Binder variants against a cysteine-rich CPCC domain-containing protein

The target is a cysteine-rich CPCC domain-containing protein.

Target sequence: MDDIWDIDDWVEEAARHEVYSFSPKDVAAATMLPLHVIFKRLLELVNRGKVTSHFEVRCPICSSVTPVDLEVLAADPTCACGDHDEYEVTPELIYVFFKIRPEYIKWVQKRNENHRGIRRFTRR

Starting binder sequence: SKAERKIRMIEEVIERLGKPETFHEAAMEILLLLILILPKEKADRATDRILEVMAELENKPPEGQKAIQEIVEEELQ

Computed backbone of the complex, before any changes:
Amino acid sequence: MDDIWDIDDWVEEAARHEVYSFSPKDVAAATMLPLHVIFKRLLELVNRGKVTSHFEVRCPICSSVTPVDLEVLAADPTCACGDHDEYEVTPELIYVFFKIRPEYIKWVQKRNENHRGIRRFTRR
Amino acid sequence: SKAERKIRMIEEVIERLGKPETFHEAAMEILLLLILILPKEKADRATDRILEVMAELENKPPEGQKAIQEIVEEELQ
């Protein structure tokens, strides 16, 4: 239970600061939780409509990151770096990341506004 | 087919499960790939099973690899 709250709090704080994307390892570095605990919770947050899961490819030459659609990659396993020729995408170049949904970012920001406004009127 | 290409990708990722440095990333990739191709009931079962392997066998890559490979084979039948 406490572990789940730490992950949810991190994601909400990221949304508050307009951090749009992150990896499970980013969450692990901040929470010190095992990756399997983090990944399980992130999948639950996907089901709750707060985040979405994605794949990215890291260029083997310059390490630049390109988000990919896995169906496109399965049909044509190539990617281009802006400064380099096309390269073949092998499984070791693919990484998992998550994005915070814009709707959730807006909800967090609006709730924060309402909380500040409620404090102004809670002198009752 | 699109499903066959995704299955081949899973099989290629399975090889990375045998190394300690790539185990966790490979397991997450396989799980997300299975979610894309399996019916929801099987995807939920595979999720629970793979997360359990990650929790129990993360420090034993050959055993973790074998366990996940068996889960994949059973759920893709």
């Amino acid at each position: 239970m406490d572990d789940i709250w730490d992950i949810d709090d991190w994601v909400e704080e990221a949304a508050r600061h307009e951090v749009y994307s992150f990896s499970p390892k980013d969450v692990a570095a901040a929470t010190m939780l095992p990756l399997h605990v983090i990944f399980k919770r992130l999948l639950e947050l996907v089901n709750r409509g707060k985040v979405t899961s994605h794949f990215e490819v890291r260029c083997p030459i310059c390490s630049s990151v390109t988000p990919v659609d896995l169906e496109v990659l399965a049909a044509d396993p190539t990617c281009a770096c802006g400064d380099h020729d096309e390269y073949e995408v092998t499984p070791e170049l693919i990484y998992v990341f998550f994005k915070i949904r814009p709707e959730y970012i807006k909800w967090v920001q609006k709730r924060n506004e309402n909380h500040r406004g409620i404090r102004r009127f809670t002198r009752r | 087919s699109k499903a066959e290409r995704k299955i081949r990708m899973i099989e290629e990722v399975i090889e990375r499960l045998g190394k300690p440095e790539t185990f966790h990333e490979a397991a997450m990739e396989i799980l997300l790939l299975l979610i894309l191709i399996l019916p929801k009931e099987k995807a939920d079962r595979a999720t629970d099973r793979i997360l359990e392997v990650m929790a129990e066998l993360e420090n034993k890559p050959p055993e973790g690899q074998k366990a996940i490979q068996e889960i994949v084979e059973e759920e893709l039948q």

All structures here are computed, and every verdict on binding is a prediction drawn from them, not a measurement.

Is the V13H mutant an improvement over the starting binder, our first template, whose V13 rests against target P91? No, it is predicted to be a large step backward. The mutant has no reliable modelled placement on the target, so its contacts cannot explain the loss.

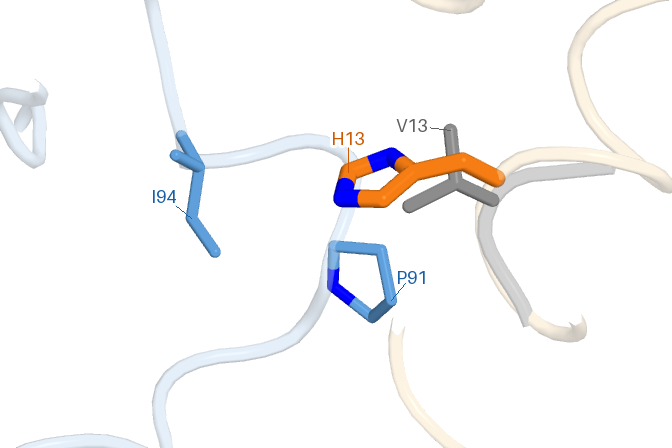
V13H laid onto the starting design's pose near target P91 and I94, with the old side chain gray, the new one orange and target residues blue. Each close-up shows one of several predicted models, with close polar atoms joined by dashes; the description keeps to bonds found in a majority of the models.

Is it true that K2E with L51F weakens binding, given that binder K2 forms a salt bridge with target E71 and binder L51 lies against target K40? Yes, predicted binding is far weaker, and no dependable complex emerges. Glutamate may repel E71, or phenylalanine may crowd its site, but neither change is tested alone.

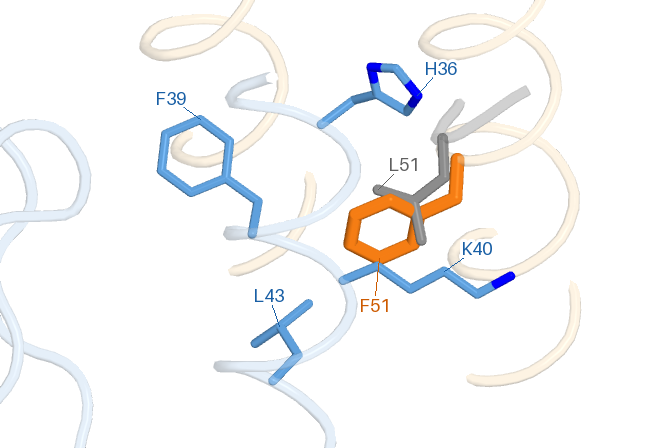
L51F beside target H36, F39, K40 and L43.

Does L32Y, which replaces a second-helix leucine nestled among target F39, S53, F55 and V96, leave binding unchanged? No, predicted binding drops sharply, and the binder's position becomes uncertain. This largely nonpolar pocket probably cannot accommodate tyrosine's larger ring and polar hydroxyl.

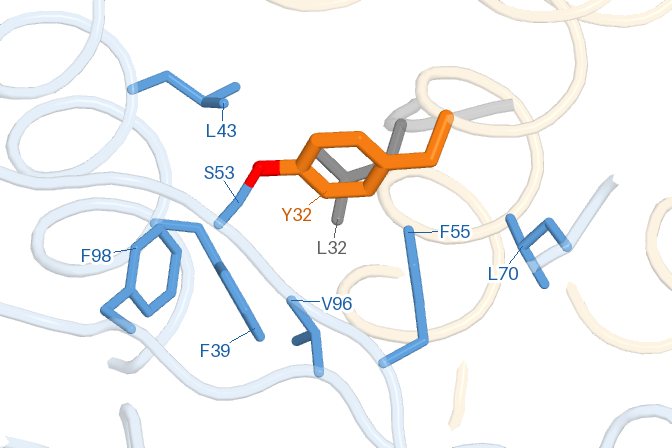
L32Y among target F39, L43, S53, F55, L70, V96 and F98.

Binder K6, on the first helix, lies along target E71 and forms a salt bridge with it. Is K6A an improvement? Yes, a large predicted improvement, and this mutant becomes the template. A6 has no lasting target contact, while binder E29 gains one with target I94. An exposed salt bridge often contributes little, and removing the long lysine may let the binder settle more favorably.

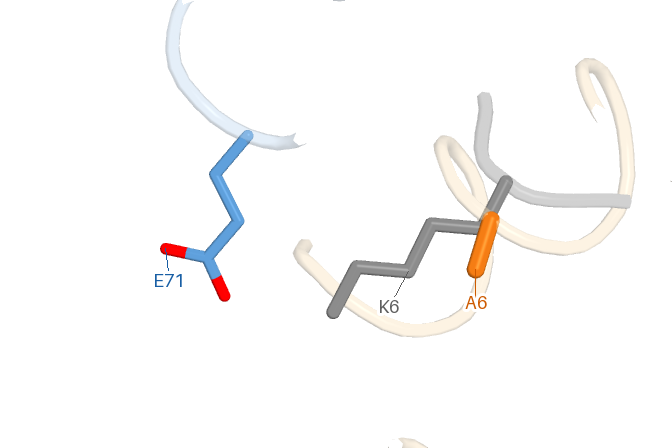
K6A next to target E71.

Would a colleague be justified in expecting poorer binding from E29T, which shortens a second-helix residue touching target F55 and I94? No, modelled binding is stronger, and E29T joins K6A in the template. T29 keeps only the F55 contact. A small, uncharged side chain plausibly suits this nonpolar surface better than a carboxylate, which is costly to shield from water.

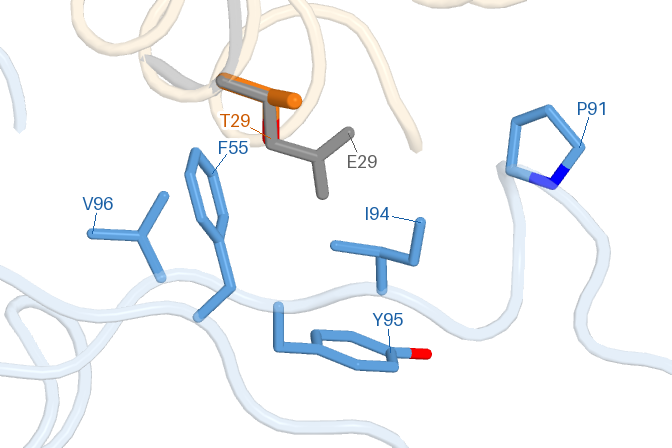
E29T near target F55, P91, I94, Y95 and V96.

Binder M28 meets target P24 and F39, and binder L32 occupies the pocket of target F39, S53, F55 and V96. Does M28D with L32E leave binding unchanged? No, computed binding falls steeply, with no trustworthy bound arrangement. Putting two negative charges against a hydrophobic patch is the likely cause, though the share of each is unknown.

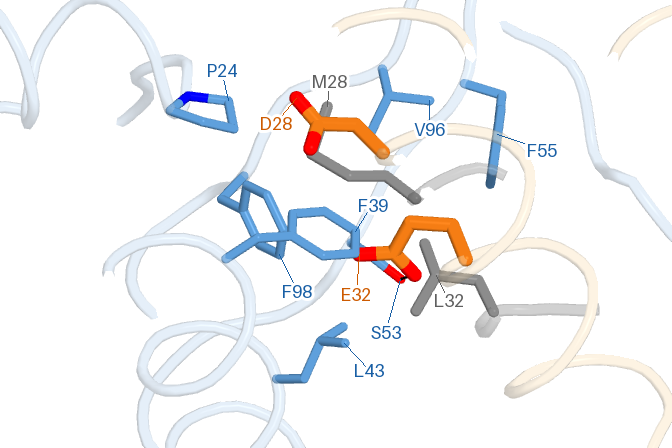
M28D and L32E with target P24, F39, L43, S53, F55, V96 and F98.

Does A6I with V13H improve on the template, where binder A6 makes no steady contact and binder V13 only grazes target P91? Yes, predicted binding improves, and both changes are carried forward. I6 now reaches target E71, and H13 sits against P91. Either contact could help. Because V13H alone does so badly in the starting binder, its effect seems to depend on the accompanying residues at positions 6 and 29.

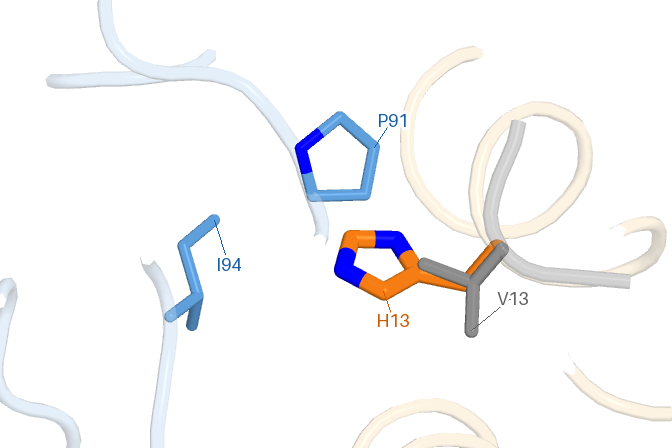
V13H beside target P91 and I94.

Is it true that the M9V mutant binds more poorly, when the template's M9 spans target L70, L73 and A74? No, predicted binding is comparable, and the template keeps M9. Valine touches only A74, which suggests that methionine's extra reach adds little here.

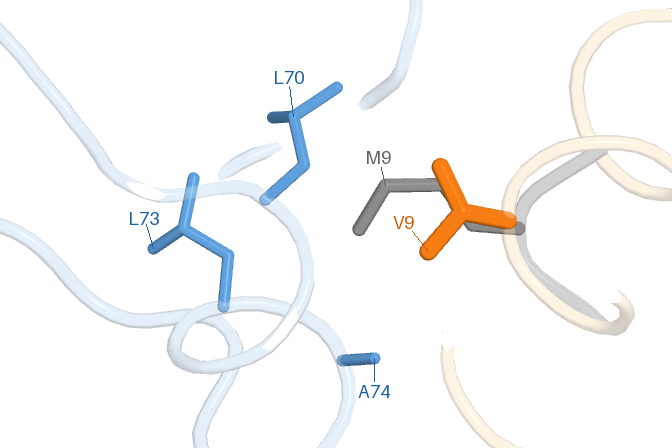
M9V facing target L70, L73 and A74.

Does binding stay the same under H13S with A55L, changes to binder residues that touch target P91 and H36, respectively? No, it is predicted to go down. S13 hardly reaches P91, while L55 still meets H36. Losing the histidine ring's contact with the proline is a plausible cause, but a cost from the bulkier leucine cannot be excluded.

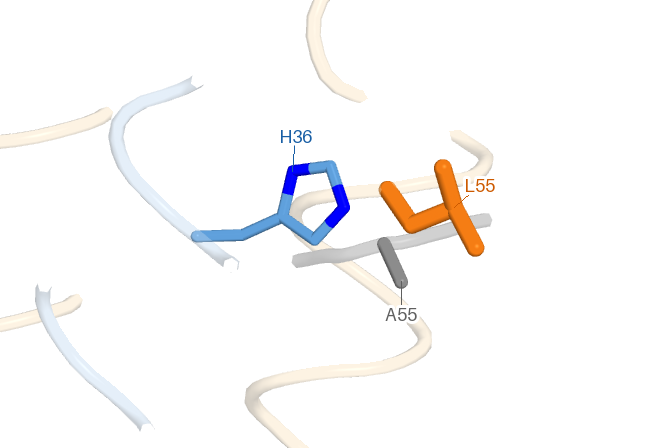
A55L next to target H36.

Is M28V an improvement on the methionine that lies against target P24 and F39? No, it is a major step backward in the prediction. V28 retains F39 but loses P24, and binder L31 and L32 both lose their contact with F39. The long, flexible methionine may help seat this whole stretch of helix in a way that short, branched valine cannot.

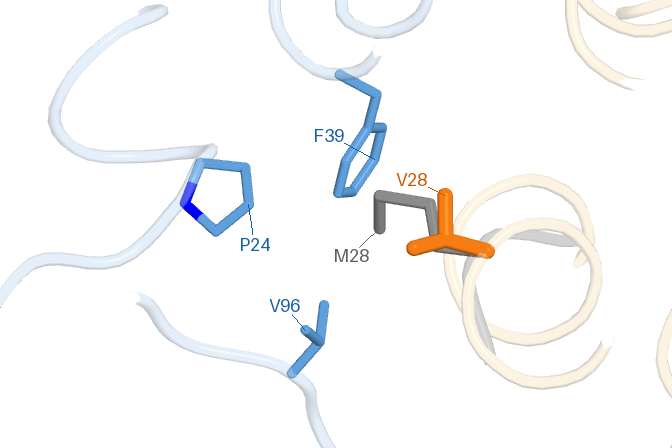
M28V with target P24, F39 and V96.

Should we expect poorer binding from A55S, at a third-helix alanine resting on target H36? No, modelled binding is about the same, and A55 stays. Serine preserves the H36 contact, so a small polar group appears to be tolerated here.

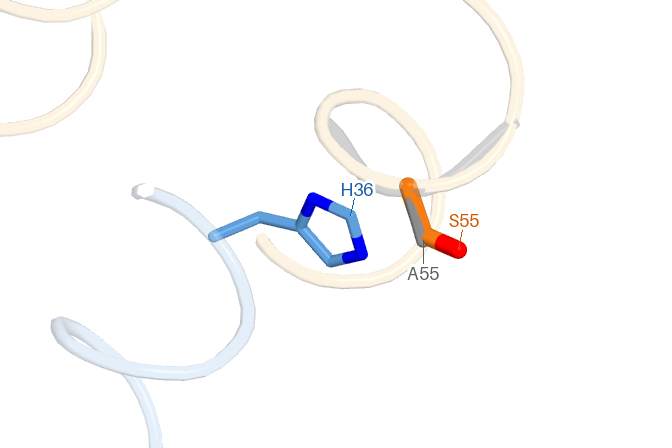
A55S beside target H36.

Binder H13 leans on target P91, while binder T22 sits in a loop without a stable target contact. Does H13A with T22S leave binding unchanged? No, predicted binding declines. Neither new residue holds a contact, although binder E12 picks one up with P91. Removal of the histidine ring is the likelier explanation, but the two changes are not separated.

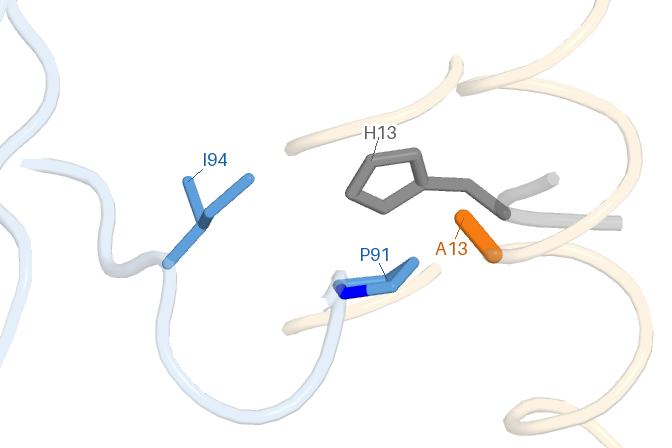
H13A near target P91 and I94.

Is H13M with M54S better than the template, in which H13 touches target P91 and M54 touches target H36 and F39? No, it is predicted to be far worse. M13 maintains contact with P91, whereas S54 just brushes H36 and no longer reaches F39. That points toward lost hydrophobic packing at position 54, though H13M may also contribute.

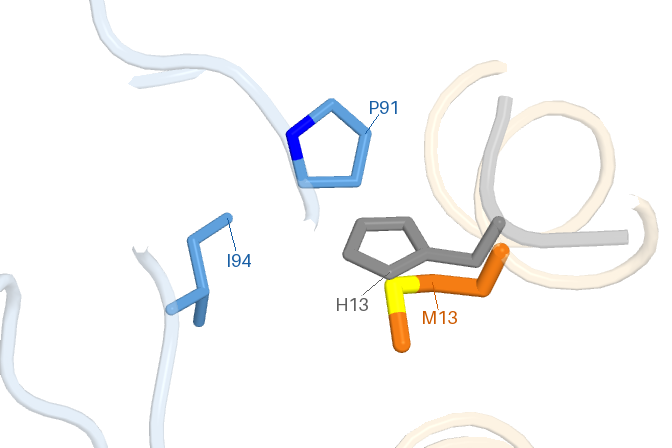
H13M alongside target P91 and I94.

Binder R16 rests against target P91 and donates a hydrogen bond to its backbone. Is it true that R16A weakens binding? No, computed binding is comparable, and the template retains R16. Alanine makes no persistent target contact, so the arginine's interactions seem dispensable, perhaps because water can satisfy the same backbone group.

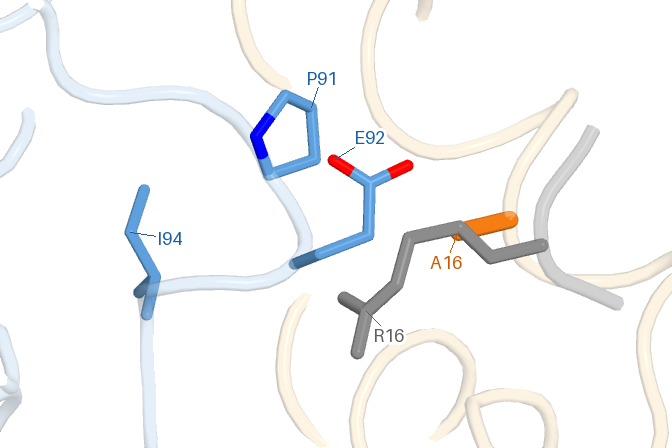
R16A near target P91, E92 and I94.

Does L51G, which removes a third-helix side chain lying along target K40, leave binding as it is? No, binding is expected to weaken. G51 loses K40 and has only a glancing contact with target H36. Leucine probably covers the nonpolar stem of the lysine, and glycine may also loosen the helix.

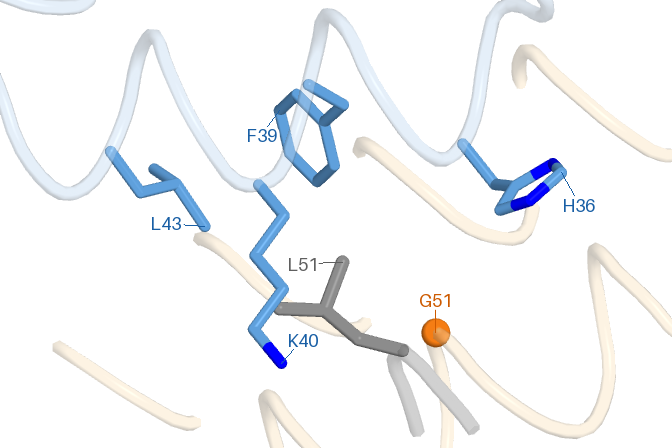
L51G with target H36, F39, K40 and L43.

Is I6V an improvement over the isoleucine that touches target E71? No, it is on par in the prediction, so I6 remains. Valine scarcely reaches E71, suggesting that close packing there matters little.

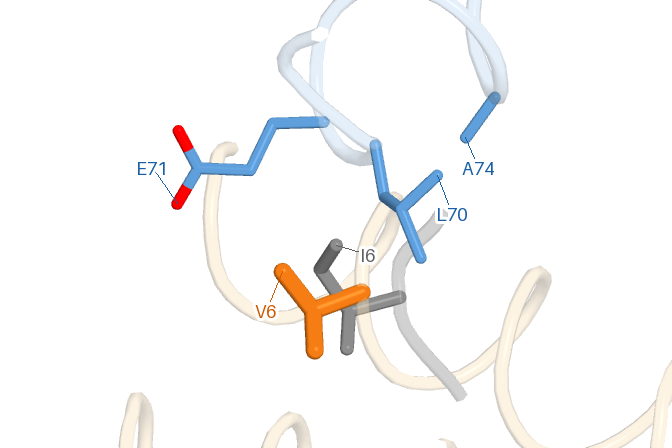
I6V beside target L70, E71 and A74.

The best design overall carries K6I, V13H and E29T relative to the start. It is predicted to bind far better than the starting binder, and its interface is modelled with confidence.

Final binder sequence: SKAERIIRMIEEHIERLGKPETFHEAAMTILLLLILILPKEKADRATDRILEVMAELENKPPEGQKAIQEIVEEELQ

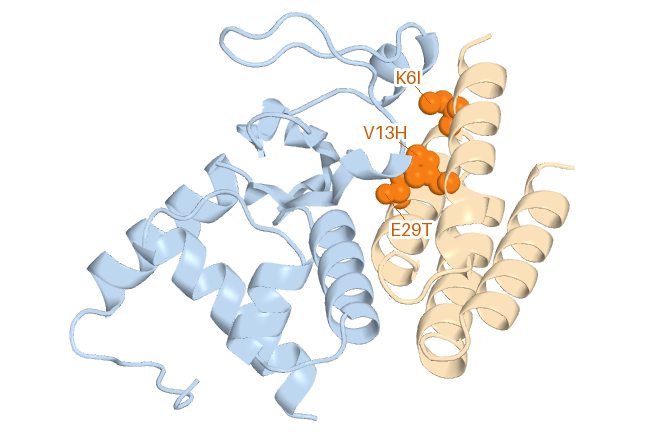
The whole final complex, with the target pale blue, the binder pale orange and the side chains that differ from the start shown as orange spheres.

What does this target want from a binder? The predictions favor well-fitted hydrophobic side chains on the binder's second helix: methionine at 28 against target P24 and F39, and leucine at 32 among target F39, S53, F55 and V96. Beside them, threonine at 29 does better than glutamate against target F55. On the third helix, they favor leucine at 51 against target K40 and probably methionine at 54 against target H36 and F39, although the evidence for 54 comes from a paired change.

On the first helix, the predictions prefer a nonpolar residue at 6 to lysine, despite the lost salt bridge. Histidine at 13 appears to suit target P91 when I6 and T29 are present, but fares badly in the starting binder. There is room for valine at binder positions 6 or 9, alanine at 16 or serine at 55. The changes to avoid are valine at 28, tyrosine at 32, acidic residues at 28 and 32 together, glycine at 51, and K2E combined with L51F. Every tested pair that replaces H13 also lowers predicted binding.